Shaping a minibinder for a Methanoregula DUF6876 protein

The starting design is a 63-residue minibinder that lays a strand and a helix against its target, a DUF6876 domain-containing protein from Methanoregula.

Target sequence: MISALDLKSSLSHFTGTSRYLRDPFTGLMHTDGIEHLAECAGANWLITDIGAIFRLHPNVKGVPFQLWTLTVSEDNTAVLTCREDCDTPVLYEQRYQYTDFPVGTWKMYLIDGVLMVPSEY

Starting binder: KKRRRIEMIFNDKEVKRPEETALEMGREFVQIREERGYKVIDWYIEKLPNGNRVLVIEYEEEQ

The binder's first strand pairs with the target's strand: the backbones of binder Arg5, Glu7 and Ile9 hydrogen-bond to those of target Gln97, Arg95 and Glu93, respectively. The binder's helix lies along the target's helical stretch from Thr48 to Leu56 and reaches target Phe25, while a binder loop passes target His57 and Asn59. Every structure and binding outcome here is predicted; none has been measured. Each trial changes the binder and is compared with the baseline, the best design up to that point.

1. Problem: What does R36M do in the binder's helix? Solution: The modelled interface improves, and R36M becomes part of the baseline. Arg36 lies against target Phe25 and Asn44, hydrogen-bonding to the Asn44 backbone and to Thr48. Methionine gives up those bonds and nestles among target Phe25, Trp45 and Thr48. Binder Ile32 also gains target Thr26 and Ala52, although some contacts around target Leu56 and His57 fade. This aromatic patch probably suits a flexible, nonpolar side chain better than a charged one.

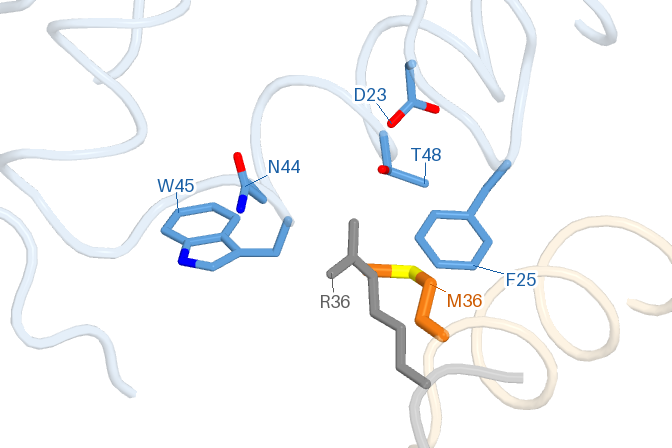
R36M near target Phe25, Asn44, Trp45 and Thr48, with the old side chain gray, the new one orange and the target's residues blue. Throughout, dashed lines are the polar contacts of just the one model drawn; the description keeps to bonds found in a majority of the models.

2. Problem: How does the binder fare with R5S/I6F/M8L/R33Y, mostly in its first strand? Solution: It scores far below the baseline. The pose shifts and the strand slips out of register: binder position 5 pairs with target Arg95 instead of Gln97, and binder Glu7 with target Glu93 instead of Arg95. Phe6 moves to target Tyr92 and Gln94, which Leu8 now only grazes or misses. Binder Tyr33 replaces the salt bridge to target Asp49 with a hydrogen bond. The slip plausibly explains the loss, but no single change can be blamed.

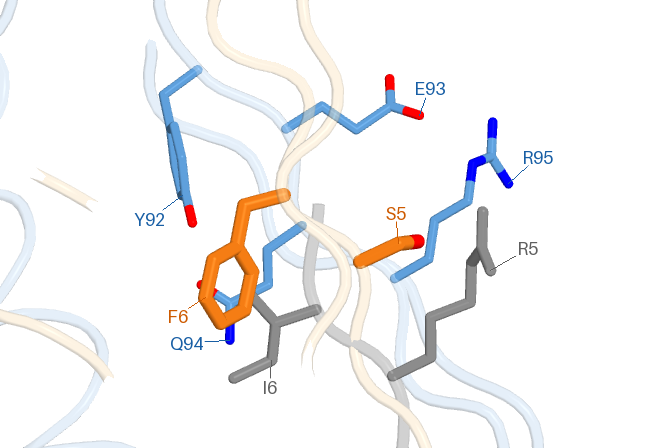
I6F and R5S beside target Tyr92, Glu93, Gln94 and Arg95, with the old binder laid onto the new pose.

3. Problem: What comes of E14Q/F29L/R33Q/E35A, across the loop and helix? Solution: The variant scores level with the baseline and is not kept. Binder Leu29 touches target Leu56, leaving the phenylalanine's contacts with Asp49, Ala52, Ile53 and Gln94. Binder Gln33 only brushes target Asp49, so the salt bridge is gone. Binder Gln14 keeps its backbone bond to target Asn59 and adds a bond to the Val90 backbone, while binder Ala35 still meets target Phe25. Either the lost contacts matter little or the gains offset them.

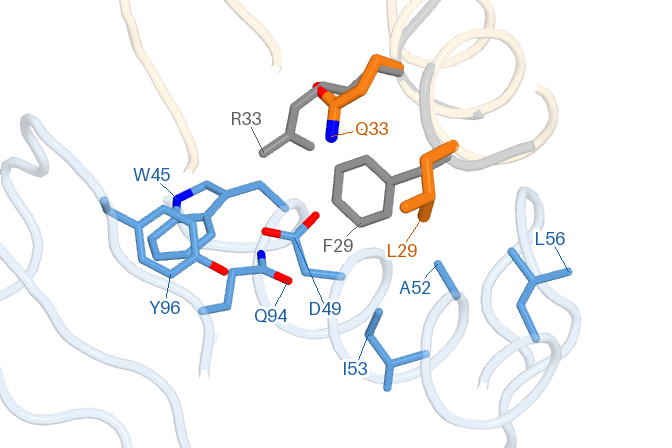
F29L and R33Q with target Asp49, Ala52, Ile53, Leu56 and Gln94.

4. Problem: Where does M25R/E28Q/M36F/Y38N, in and just beyond the helix, leave the design? Solution: The modelled interface deteriorates sharply. The binder can no longer be placed reliably, so there are no new contacts to read. In the baseline, binder Met25 and Glu28 rest against target Leu56, Met36 occupies its aromatic patch, and Tyr38 skims target Trp45. A charged arginine beside Leu56 or a rigid ring at position 36 could be responsible, but this trial cannot separate the changes.

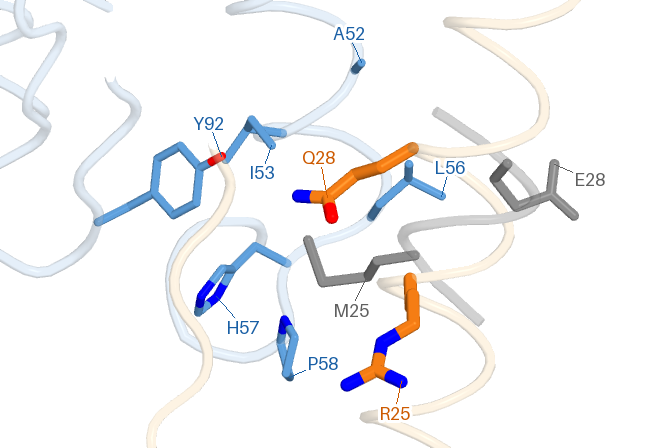
M25R and E28Q near target Ile53, Leu56 and His57, with the variant laid onto the earlier design's pose.

5. Problem: What is the effect of E14A in the binder's loop? Solution: It is expected neither to help nor to hurt, and the baseline stands. Binder residue 14 bonds to target Asn59 through its backbone, which alanine does just as glutamate does. The acidic side chain appears dispensable.

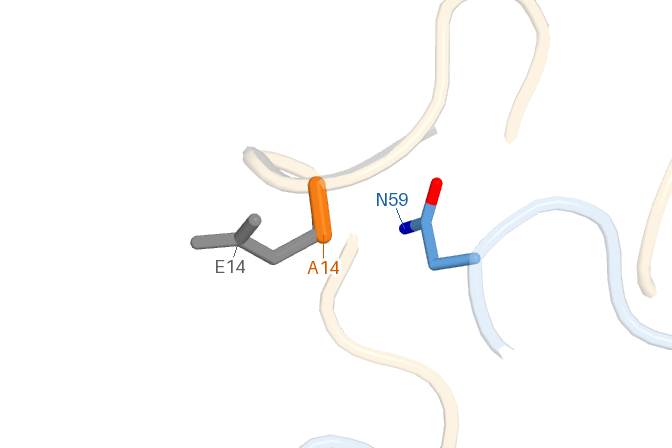
E14A beside target Asn59.

6. Problem: And what of E7G, in the first strand? Solution: This change is expected to hurt badly. Gly7 keeps the backbone pairing with target Arg95, but binder Ile6 and Phe29 both lose touch with target Gln94. Those losses seem small for such a drop. A likely cause is that glycine, being very flexible and a poor strand former, loosens the segment that must line up with the target.

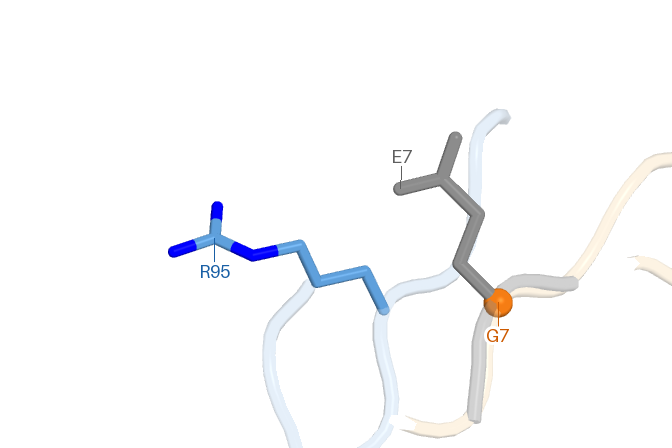
E7G opposite target Arg95.

7. Problem: How does F29H play out in the helix? Solution: The design scores below the baseline. Histidine stays against target Ala52 and Ile53 but loses Asp49 and Gln94, and binder Ile32 leaves target Thr26. Leucine also gave up Asp49 and Gln94 in trial 3 with no net penalty, so lost contacts are an incomplete explanation. Histidine may simply be too polar to sit against alanine and isoleucine without a hydrogen-bond partner.

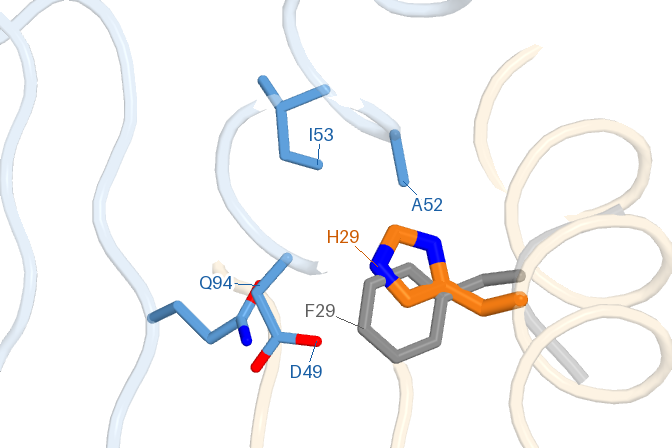
F29H among target Asp49, Ala52, Ile53 and Gln94.

8. Problem: What follows from T21P, early in the helix? Solution: The modelled interface deteriorates. Binder Thr21 leans on target Pro58, whereas the new proline makes no lasting contact with the target. Proline also lacks a backbone amide hydrogen and restricts the chain, so it may disturb this end of the helix.

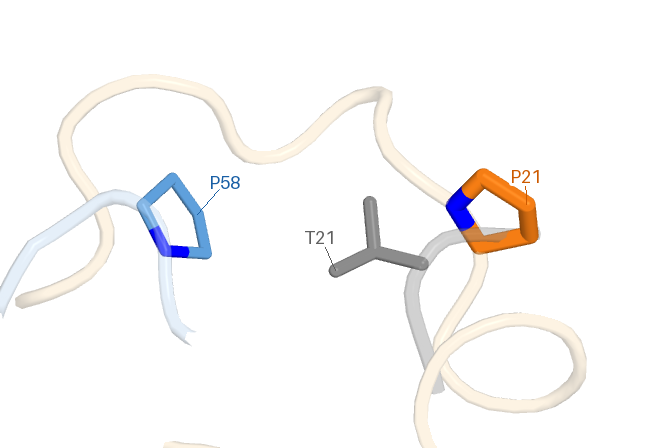
T21P near target Pro58.

9. Problem: How does I6V/E7K/I9T/R33E compare with the baseline? Solution: It scores below. The strand pairing survives, with binder Val6 still against target Gln94 and Tyr96, and binder Thr9 adding hydrogen bonds to target His57 and Glu93. However, binder Glu33 puts a negative charge beside target Asp49, where arginine made a salt bridge. Binder Arg3 takes up that bridge, while Phe29 loses target Asp49 and Gln94 and the loop loses target Asn59. Charge repulsion is a reasonable suspect, though it is not tested alone.

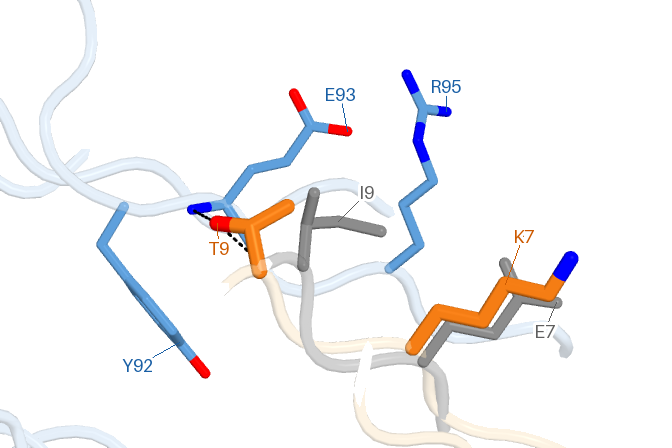
I9T and E7K alongside target Tyr92, Glu93 and Arg95.

10. Problem: What happens with M8N, in the first strand? Solution: The variant falls far below the baseline. Asparagine still touches target Tyr92 and Gln94, as methionine does, and even hydrogen-bonds to them. Meanwhile, binder Phe29 loses target Asp49 and binder Ile32 loses target Thr26. The new bonds probably cannot repay the cost of stripping water from an amide and giving up methionine's nonpolar bulk.

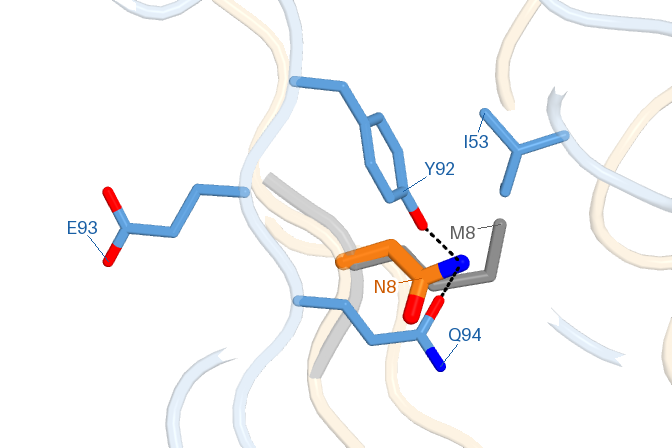
M8N with target Ile53, Tyr92, Glu93 and Gln94.

11. Problem: What does V15L do in the loop? Solution: It is expected to help, and it joins R36M in the baseline. Binder Val15 only grazes target Asn59, while the longer leucine extends to His57 and Pro58 as well. Better coverage of this target loop may be the reason, but the contacts are all light and only partly explain the gain.

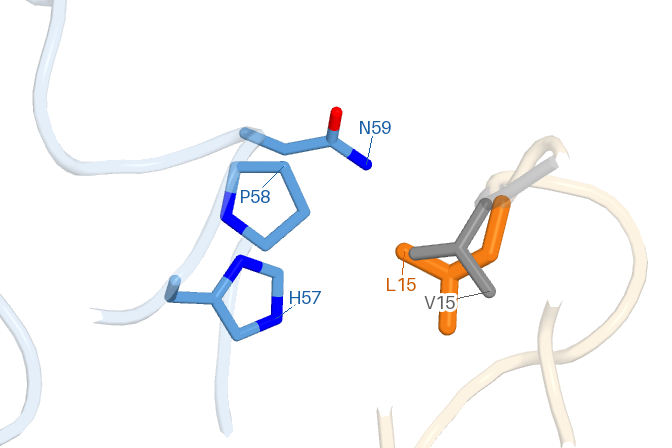
V15L next to target His57, Pro58 and Asn59.

12. Problem: How does the helix respond to E28Y? Solution: The modelled interface holds steady, so Glu28 stays. Glutamate touches target Leu56, whereas tyrosine spreads over Ala52, Arg55 and Leu56 and hydrogen-bonds to Arg55. Nearby, binder Ile32 trades target Ala52 for Phe25. A broader footprint here brings no net predicted benefit.

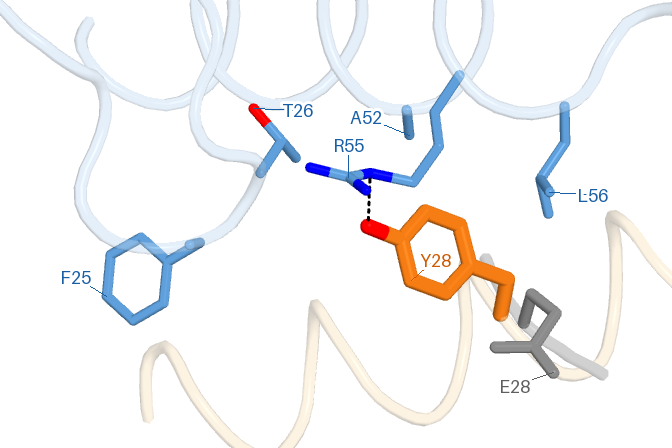
E28Y with target Ala52, Arg55 and Leu56.

13. Problem: What comes of R4Y, near the start of the strand? Solution: It scores about even with the baseline and is set aside. Tyrosine lies against target Tyr98 just as arginine does, while binder Ile6 loses target Gln94 and binder Ile32 loses target Ala52. Both side chains offer a flat group to an aromatic ring, which may make them interchangeable here.

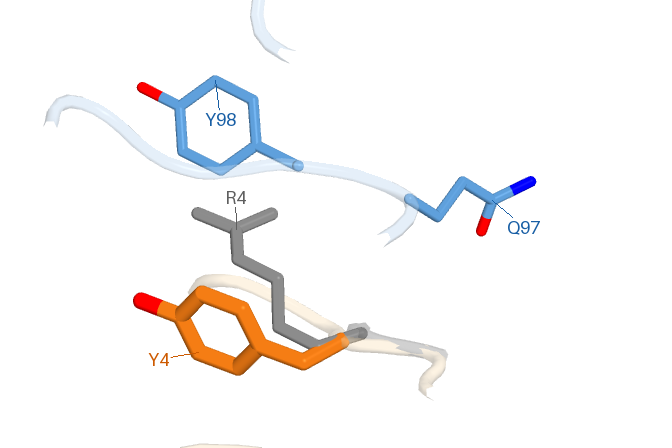
R4Y beside target Gln97 and Tyr98.

14. Problem: What does reversing a loop charge with E14K do? Solution: The predicted outcome is essentially unchanged, and the baseline remains. Binder Lys14 makes the same backbone bond to target Asn59. As with alanine, the result suggests that side-chain charge matters little at this position.

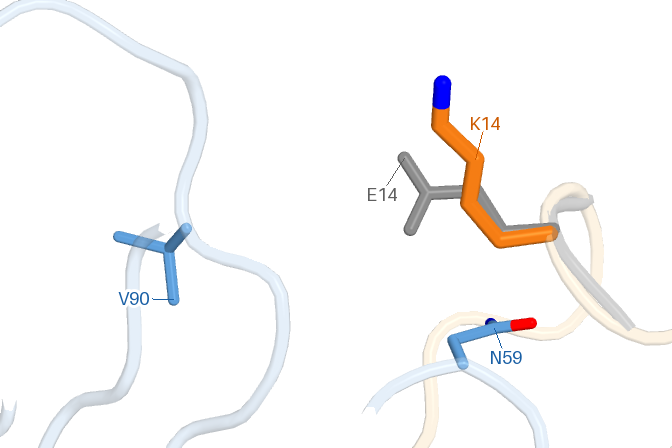
E14K near target Asn59 and Val90.

15. Problem: How does M25I fare in the helix? Solution: It scores on a par with the baseline and is not adopted. Isoleucine keeps methionine's contacts with target Leu56 and His57, and binder Phe10 regains His57. The site seems to accept either nonpolar shape.

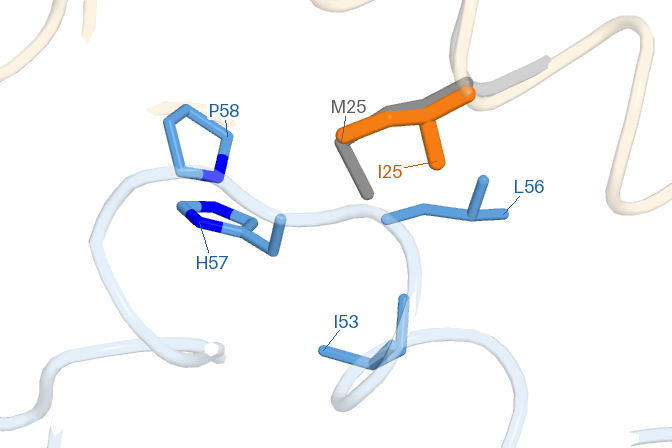
M25I with target Ile53, Leu56, His57 and Pro58.

16. Problem: What is the result of E7L/L15D/T21V/E35D, spread over strand, loop and helix? Solution: Together these changes are expected to hurt. Binder Leu7 keeps its pairing with target Arg95 and adds contact with Gln97, while binder Val21 and Asp35 retain target Pro58 and Phe25, respectively. Binder Asp15 hydrogen-bonds to target Asn59 but no longer skims His57 and Pro58, and binder Glu14 loses its bond to Asn59. Binder Glu28 gains a salt bridge to target Arg55. Losing the helpful leucine at position 15 may be the cost, though the other changes could contribute.

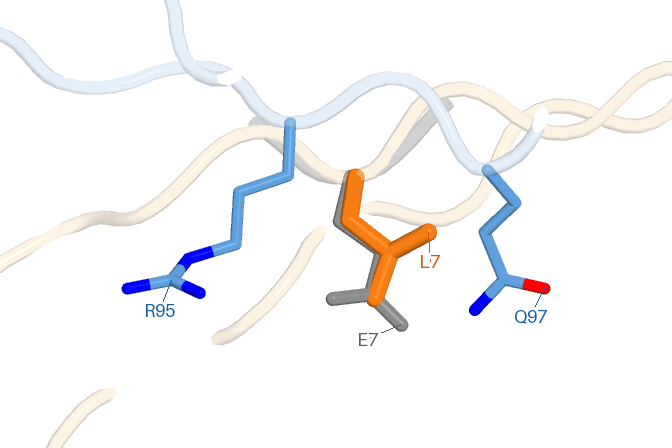
E7L beside target Arg95 and Gln97.

17. Problem: How does I9R/E14N/F29Y/I41L turn out? Solution: It scores above the baseline, and all the changes are carried forward. Binder Tyr29 hydrogen-bonds to target Asp49 and Gln94, giving up phenylalanine's contacts with Ala52 and Ile53. Binder Arg9 keeps the pairing with target Glu93 and also lies against Arg95, despite their like charges. Binder Asn14 keeps the backbone bond to target Asn59, Leu15 settles against target Pro58, and Leu41, in the second strand, has no persistent target contact. A ring whose hydroxyl finds polar partners is an appealing explanation, but the credit belongs to the set.

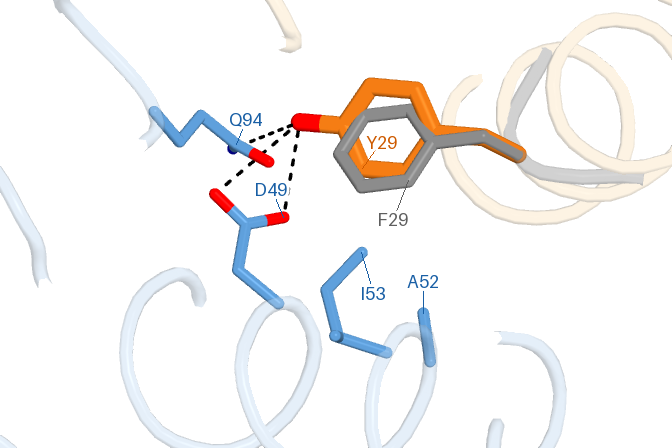
F29Y among target Asp49, Ala52, Ile53 and Gln94.

The best design overall comes from trial 17 and carries I9R/E14N/V15L/F29Y/R36M/I41L. It scores far above the starting design, and its interface is predicted with confidence.

Final binder: KKRRRIEMRFNDKNLKRPEETALEMGREYVQIREEMGYKVLDWYIEKLPNGNRVLVIEYEEEQ

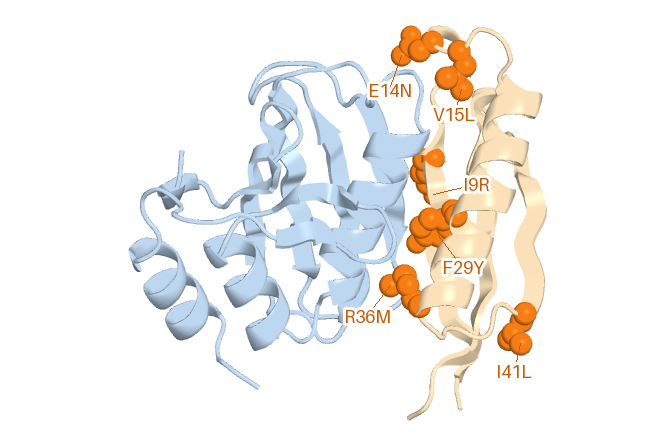
The whole final complex, with the target pale blue, the binder pale orange and the side chains that differ from the start as orange spheres.

What does this target want from a binder? The predictions favor a strand held in register, with binder positions 5, 7 and 9 paired to target Gln97, Arg95 and Glu93. Between them, they favor keeping nonpolar Ile6 and Met8 against target Tyr96, Gln94 and Tyr92. In the loop, they favor leucine at binder position 15, near target Pro58, while position 14 works through its backbone and accepts varied side chains.

Along the binder's helix, the predictions favor methionine at 36 against target Phe25 and Trp45, and methionine or isoleucine at 25 against target Leu56 and His57. The best design also keeps Thr21 on target Pro58, Ile32 on target Thr26 and Ala52, and Arg33 bridged to target Asp49. Its Tyr29 bonds to target Asp49 and Gln94, though that change is never tested alone. Tyrosine at binder position 4 or 28 adds no predicted advantage.

The predictions argue against glycine at binder position 7, asparagine at 8, proline at 21 and histidine at 29. More tentatively, they argue against aspartate at 15, arginine at 25 and an acid facing target Asp49. Extra hydrogen bonds alone do not make a better modelled interface, especially when they come at the price of a nonpolar side chain like Met8.